# Minibinder variants against a Bacillales group-specific protein

The target is the group-specific protein from Bacillales.

Target sequence: MGHIQTYDWTRNEQASAAKSLREIGIQEKRAVLDADHIIVLLPAGKGSHVELGLALGQGKKVHLYSPNEDVHHLENTTTFYHLPEVDLFIGTLDELIERISIFAT

Starting binder sequence: SRRLRRFLRIAIAIARGLIRAYEEMLAAQEAGGEPPPANPSGNFLARVRSGDNRFFIIAPYLPRPRERDRVTREQLRELRRYLRRARRRLRAA

Folding the sequences together gives this model.
């Protein structure tokens, strides 16, 4: 059994003052490239969609989570969510975590 | 059990990321839907590593939601309760 390590990149409210946007972008890109699985939790903003595109282009295992059926509504979806290589999952938070736990074995 | 501990560690990681994301979205909603100008990515990110599998988890962030998609303080309280419960269960496991 491997150990679980967790850590987060927080949104930096002072990026222009404390960390450059370049530094943040480099770190976010590296996080995607270092991962085996990319899990996008909807709803997503523009940065999340760029990371989704990077993950797809790099051949990463992509999982897209929605807590509801909004992803099937044209206002709330994009064609890339529905690609065969995207694991689109709708369910509860517990169901998502169980799914991830299975992949982590 | 190893399976329960794995589940709970992932639950804690995801709940922490969601809590931070909901705090940011609530702050944006209170400021009239304008995101803070210093963070254009808008993402709150979490990483999980389990054995040889590395997961990068991109938290939700939508600062200008439609009314039906607005986050609420009750949802944030539910996430905080979920996190507290998961931590208790992990300590007992």
């Amino acid at each position: 059994m491997g150990h679980i390590q967790t850590y987060d990149w927080t949104r930096n409210e002072q990026a222009s003052a404390a960390k450059s946007l370049r530094e943040i972008g480099i770190q976010e890109k590296r996080a995607v490239l270092d991962a085996d699985h990319i899990i996008v939790l909807l709803p997503a903003g523009k940065g999340s969609h760029v990371e989704l595109g990077l993950a797809l282009g790099q051949g990463k295992k992509v999982h897209l989570y929605s807590p509801n059926e909004d992803v099937h509504h044209l206002e709330n979806t994009t064609t890339f969510y529905h690609l065969p290589e995207v694991d689109l999952f709708i369910g509860t938070l517990d169901e998502l975590i169980e799914r991830i736990s299975i992949f982590a074995t | 059990s190893r399976r329960l501990r794995r589940f709970l560690r992932i639950a804690i990681a995801i709940a922490r990321g969601l809590i931070r994301a909901y705090e940011e979205m609530l702050a944006a909603q209170e400021a009239g839907g304008e995101p803070p100008p210093a963070n254009p990515s808008g993402n709150f990110l979490a990483r999980v590593r389990s054995g040889d599998n590395r997961f990068f988890i991109i938290a939700p962030y939508l600062p200008r939601p439609r009314e039906r998609d607005r986050v609420t303080r009750e949802q944030l309280r539910e996430l905080r309760r979920y996190l507290r419960r998961a931590r208790r269960r992990l300590r007992a496991a």

All structures and binding effects here are predicted by computer rather than measured.

## N39D

Is it correct to say that the N39D variant outperforms the starting design in modelled binding?

Prediction: No, the two are on par. Binder loop residue N39 rests against target R11. Aspartate keeps that contact and adds a salt bridge, whose benefit may be offset by the cost of shedding water. The starting design stays.

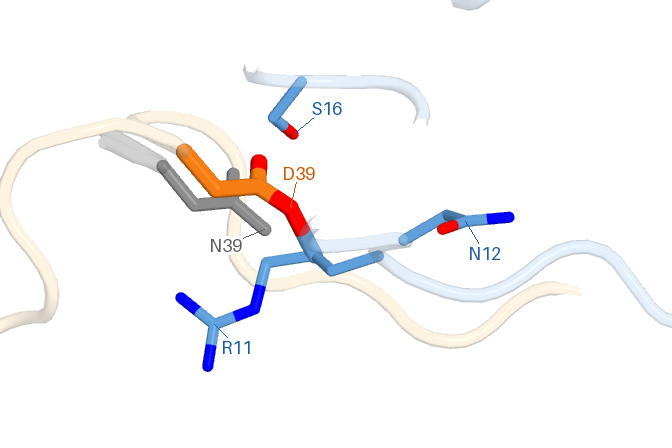
N39D, with the old side chain gray, the new one orange, and target R11, N12 and S16 blue. The close-ups each come from a single predicted structure, whose polar contacts are dashed; a bond that most other predictions lack is treated as absent in the text.

## R47I

If R47I goes into the binder, is the modelled complex more or less stable?

Prediction: About equally stable. On the binder's first strand, isoleucine preserves backbone pairing and packing with target Y7, but loses arginine's additional hydrogen bond to Y7 and its contact with target A31. Those extras appear dispensable. R47 stays.

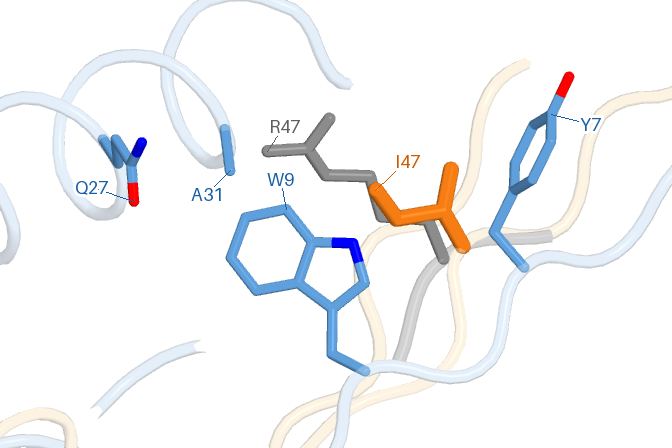
R47I beside target Y7, W9, Q27 and A31.

## A11F/P36V/P60S

Would A11F/P36V/P60S be a stronger or a weaker candidate for binding?

Prediction: Weaker, it seems, so it is dropped. F11, on the binder's first helix, extends beyond target I97 to a wider hydrophobic patch, while V36 in the loop finds no lasting partner. On the second strand, S60 trades proline's contacts with target L41 and P43 for A44. The binder shifts, and no single mutation can be blamed.

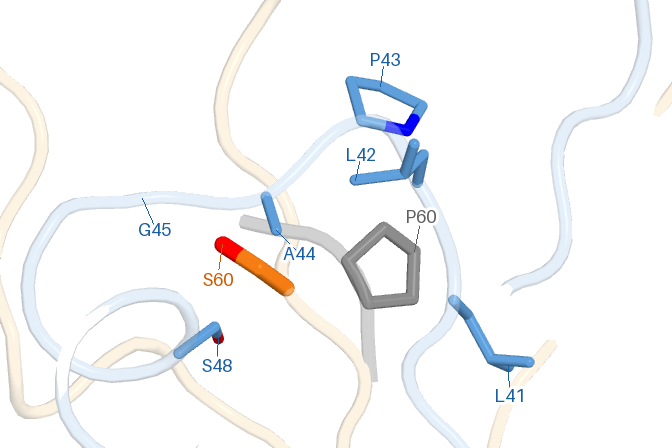
P60S near target L41, P43 and A44.

## S41H

How does S41H rate for predicted affinity: positive, negative or null?

Prediction: Null, most likely. Binder loop residue S41 hydrogen-bonds to target E28, whereas histidine only grazes target N12. New contacts elsewhere, including a salt bridge from binder R20 to target E13, may compensate. Serine stays.

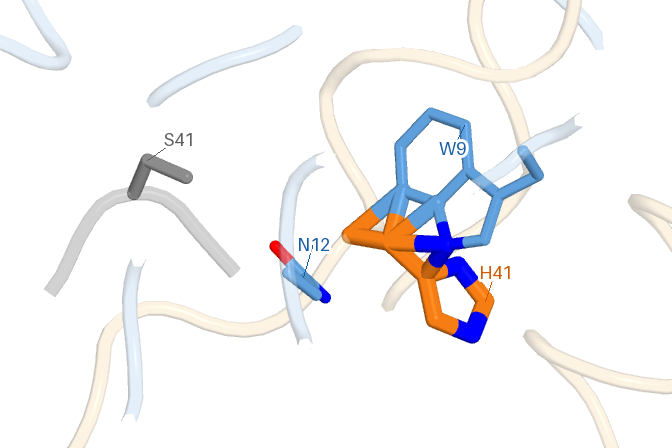
S41H near target W9 and N12, with the old binder overlaid on the new pose.

## A31R/R47E/R49Q

Is A31R/R47E/R49Q expected to outperform the best design so far?

Prediction: No, it performs similarly and is set aside. Binder helix position 31 has no persistent target contact either way. E47 still lies against target Y7 but loses the backbone pairing, and Q49 pairs with target H3 instead of Q5. The individual effects cannot be separated here.

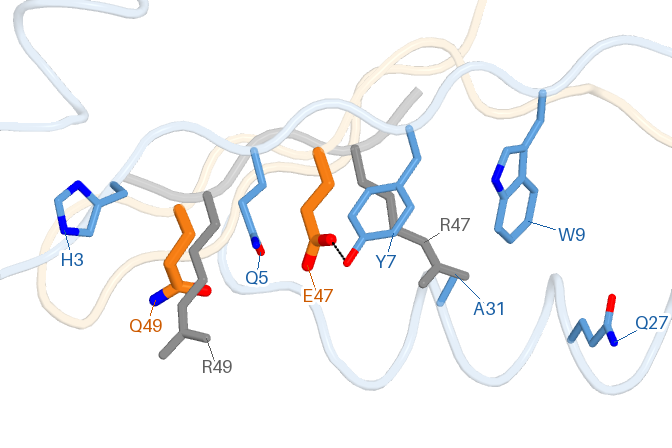
R47E and R49Q with target H3, Q5, Y7 and W9.

## I10L/E24Y/F44L

Would I10L/E24Y/F44L make the computed complex more or less stable?

Prediction: Stability is about the same. On the binder's first helix, L10 keeps target I97 and I100 and swaps S101 for I4, while Y24 touches target R11 without glutamate's salt bridge. On the first strand, position 44 moves from target D8 to W9, T10 and R11. Gains and losses may cancel, and none of these mutations is kept.

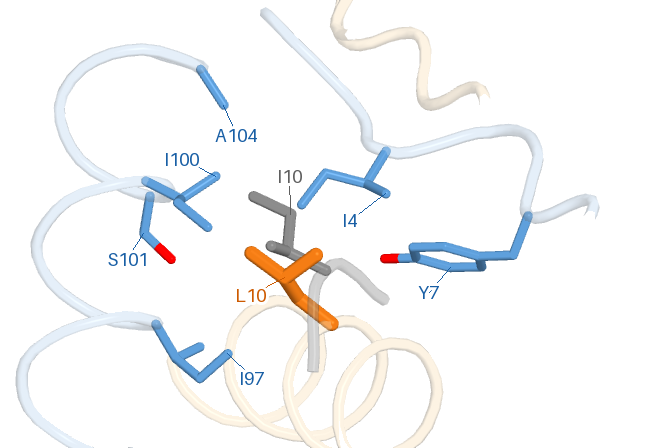
I10L among target I4, I97, I100 and S101.

## R47E

Is R47E alone a stronger or a weaker candidate?

Prediction: Stronger, it seems, and it becomes the best design so far. Glutamate retains backbone pairing and packing with target Y7, gives up arginine's other contacts and hydrogen-bonds to target W9. A carboxylate suits tryptophan's ring NH, which may help, although contacts also change elsewhere. In the earlier triple variant, E47 lacks both this bond and the backbone pairing.

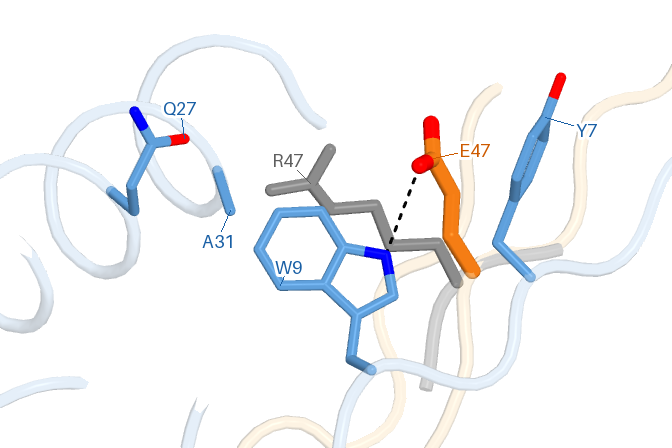
R47E beside target Y7, W9, Q27 and A31.

## D69Q

Is the expected effect of D69Q on affinity positive, negative or null?

Prediction: Negative, most likely, so D69 stays. In the binder loop after the second strand, glutamine removes a like-charge pairing with target D70 and settles against target N76. However, binder R66 loses its hydrogen bond to N76, and binder R6 loses its bond to target S101. These losses may outweigh the relief from repulsion.

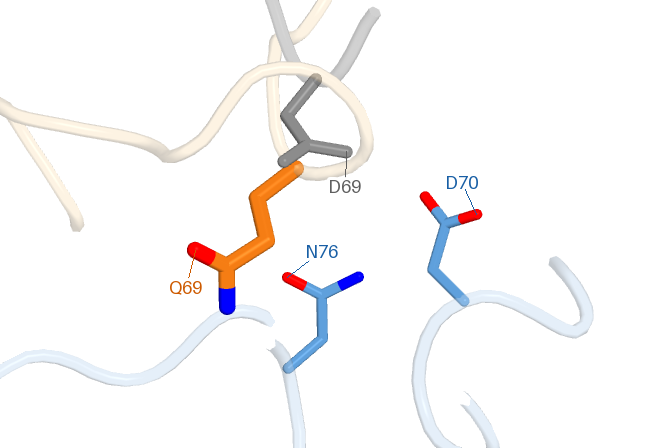
D69Q with target D70 and N76.

## N43S/A46F/V48A

Is it fair to expect N43S/A46F/V48A to beat the best design so far?

Prediction: No, it underperforms and is dropped. These three positions on the binder's first strand begin with only faint contacts. S43 now meets target G47 and S48 and hydrogen-bonds to E51, F46 meets target D8, and A48 remains marginal. Neighbouring binder F44 loses target W9 and E28, so the new contacts may come at the expense of useful ones.

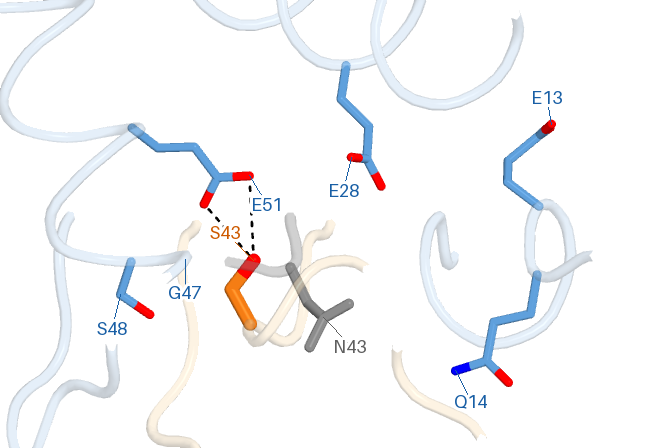
N43S near target E28, G47, S48 and E51.

## P37L

With P37L in the binder, is the modelled complex more or less stable?

Prediction: More stable, so P37L is carried forward with R47E. This loop proline has no lasting target contact, and leucine merely brushes target W9, which hardly explains the gain. Replacing proline may free the backbone, allowing the accompanying change of pose: binder F7 moves from target D94 and I97 to S101 and I102, and binder R6 reaches target T105.

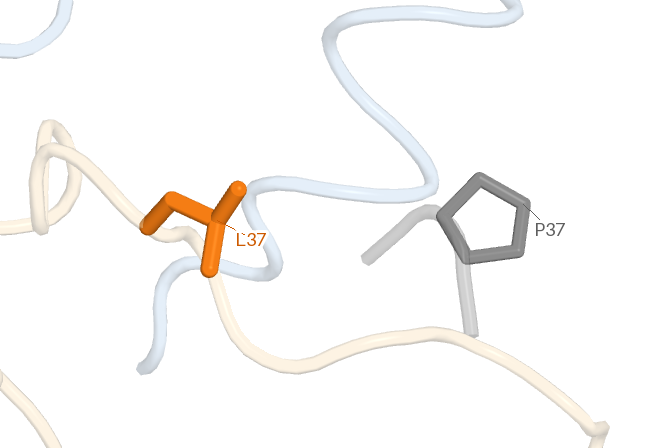
P37L, with the old binder overlaid on the new pose and no target residue near enough to draw.

## N43L/L45D/A46G

Would N43L/L45D/A46G make a stronger or a weaker candidate?

Prediction: Weaker, apparently, and it is discarded. On the binder's first strand, L43 exchanges a hydrogen bond to target S48 for broader packing, and position 46 stays peripheral as glycine. D45 pairs with the backbone of target T10 but brings negative charge near target E28 and E51. Repulsion and a looser strand could both contribute, and binder F7 slips back to target D94 and I97.

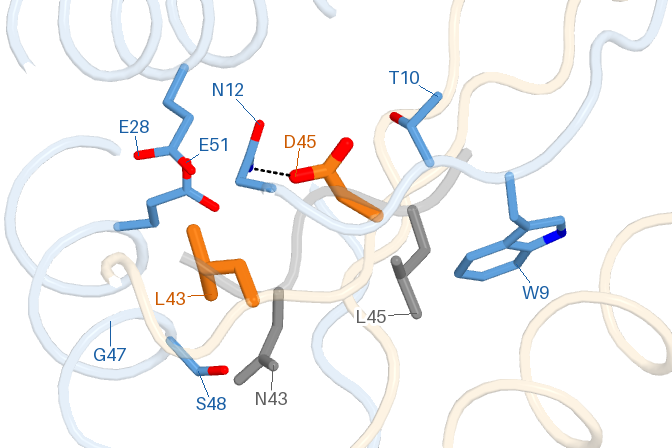
N43L and L45D with target T10, E28, S48 and E51.

## P36L/S41H/E47R

How should P36L/S41H/E47R be rated for computed affinity: positive, negative or null?

Prediction: Probably negative, so it is not kept. In the binder loop, position 36 remains unengaged, while H41 presses against target E28 and G47 where serine makes only light contacts. R47 gains backbone pairing with target Q5. Despite these additions, binder F7 again retreats to target D94 and I97, suggesting that the overall pose matters more.

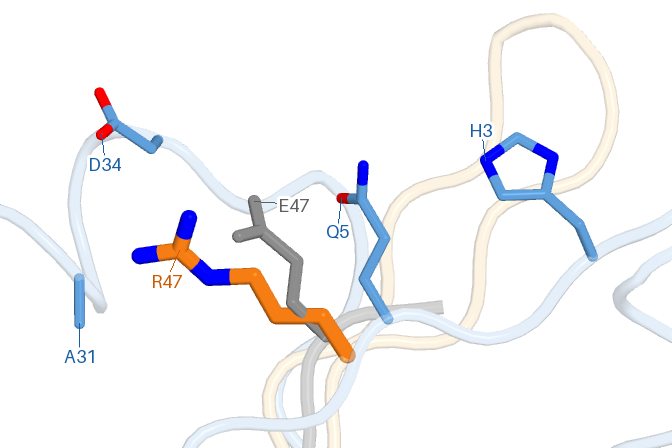
E47R near target H3, Q5, A31 and D34.

## R16E/Y22F/E47F

Does R16E/Y22F/E47F surpass the best design so far in predicted binding?

Prediction: No, it is on par. On the binder's first helix, E16 firms up a faint contact with target I4, and F22 keeps target L93 but loses L41. F47 replaces a now loosely engaged glutamate, pairing with target Q5 and lying against A31, D34 and A35. The combination brings no net gain and is set aside.

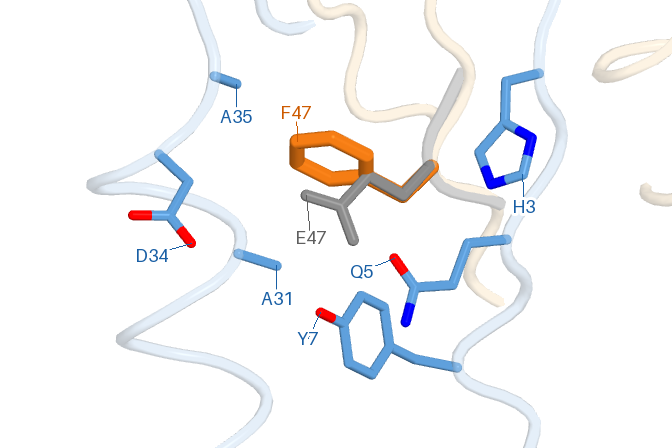
E47F with target Q5, A31, D34 and A35.

## E47R/N53E/F56L

If the binder takes E47R/N53E/F56L, is the complex expected to be more or less stable?

Prediction: More stable, making this the best design so far. R47 restores backbone pairing and packing with target Y7. On the binder's second strand, E53 keeps the hydrogen bond to target H37 despite the nearby charge of D36, and L56 preserves phenylalanine's backbone bonds and its contacts with target A31, V32 and I38. Binder E24 also gains a salt bridge to target R11. The strands may sit better, but the credit belongs to the combination.

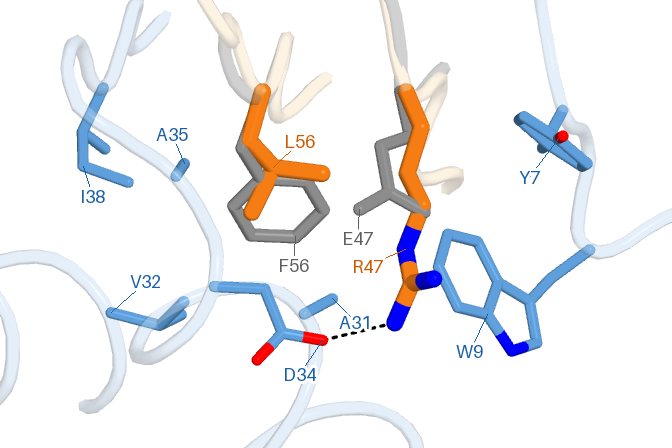
F56L and E47R among target Y7, A31, V32 and I38.

## A38P

Is the A38P variant a stronger or a weaker prospect for binding?

Prediction: Neither; it seems equivalent. Binder loop residue A38 only skims target R11, and proline makes no consistent contact. There is apparently little to lose here, and alanine stays.

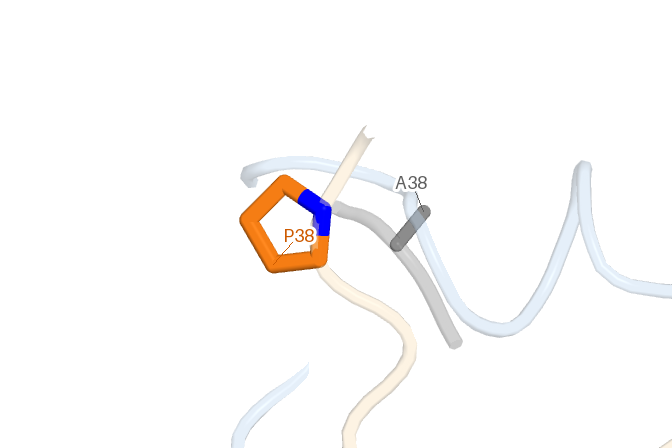
A38P, with the old binder superimposed on the new pose and no target residue within drawing range.

## Y82W

Does Y82W count as positive, negative or null for modelled affinity?

Prediction: Null, most likely. On the binder's second helix, tryptophan keeps contact with target D94 and I97 but loses tyrosine's packing and hydrogen bond with E98. Either aromatic ring seems adequate to cover this surface. Y82 stays.

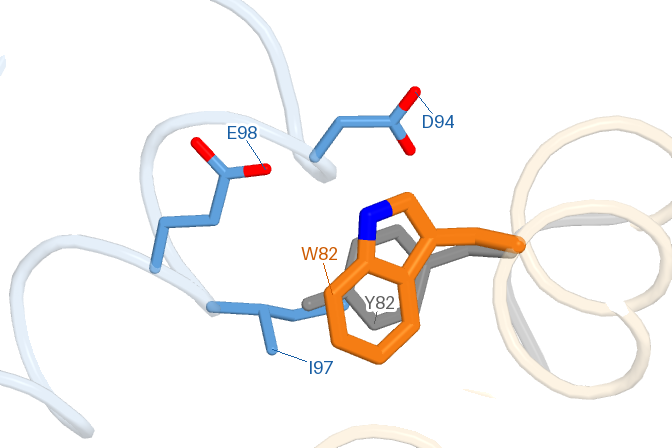
Y82W against target D94, I97 and E98.

## R47H

Is it correct to expect R47H to outperform the best design so far?

Prediction: No, the two are level. Histidine moves this binder strand position's backbone pairing from target Y7 to Q5, and touches both as well as target A31. Backbone bonds need no particular side chain, which may explain the tolerance. R47 stays.

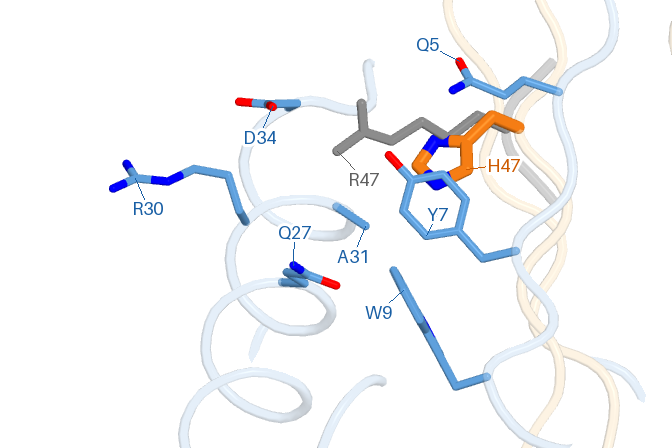
R47H beside target Q5, Y7 and A31.

## N39Q

Would N39Q leave the predicted complex more or less stable?

Prediction: Far less stable, so N39 stays. This binder loop asparagine lightly touches target E28, while the longer glutamine grazes target E13, Q14 and A15. Such faint contacts do not explain so large a loss. The change of pose may: binder R6 leaves target T105, and binder F7 returns to target D94 and I97.

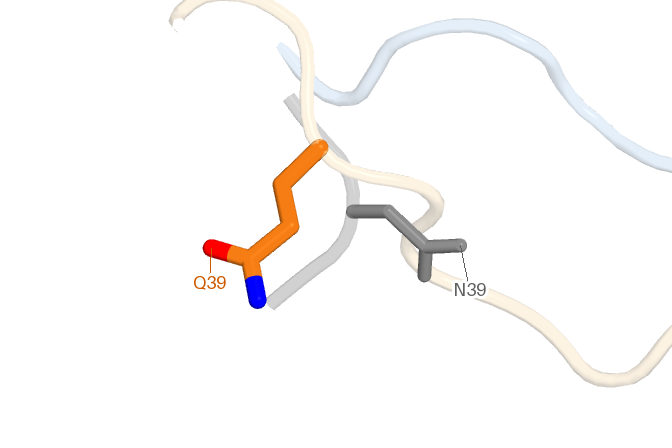
N39Q, with the old binder laid over the new pose and no target residue close enough to show.

## What does this target want from a binder?

The best design overall is the E47R/N53E/F56L variant. It differs from the start by P37L/N53E/F56L, since position 47 returns to arginine. It is predicted to bind far better than the start, with a confidently modelled interface.

Final binder sequence: SRRLRRFLRIAIAIARGLIRAYEEMLAAQEAGGEPPLANPSGNFLARVRSGDERFLIIAPYLPRPRERDRVTREQLRELRRYLRRARRRLRAA

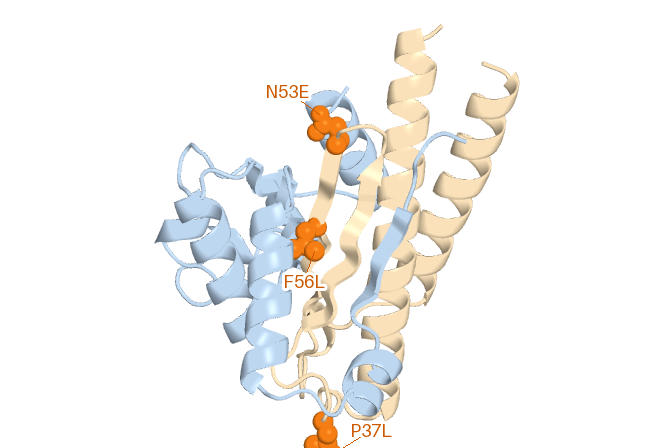
The final complex, with the target pale blue, the binder pale orange and side chains that differ from the start as orange spheres.

The predictions favor a binder that pairs its strands with the target's backbone. Binder positions 47 and 49 pair with target Y7 and Q5, and positions 54, 56 and 58 with the target stretch from D36 to L41. Position 47 accepts varied side chains, with a preference that depends on context. Hydrophobic binder residues F55, L56, I57 and I58 cover target I38 to L41, while binder R54 forms a salt bridge with target D36.

Among the binder's helices, the favored design places nonpolar or aromatic side chains at 7, 10, 14, 18, 22 and 82 against the target helix running from L93 to A104. Binder F7 lies by target S101 and I102, a pose that arrives with leucine at binder position 37. Small polar binder residues S41 and N43 hydrogen-bond to target E28 and E51.

The predictions argue against glutamine at binder position 69 and especially at 39. Less certainly, because the evidence comes from combined mutations, they discourage replacing binder P60 or putting an acid near target E28 and E51. They favor preserving the pose of the whole binder over adding local contacts that disturb it.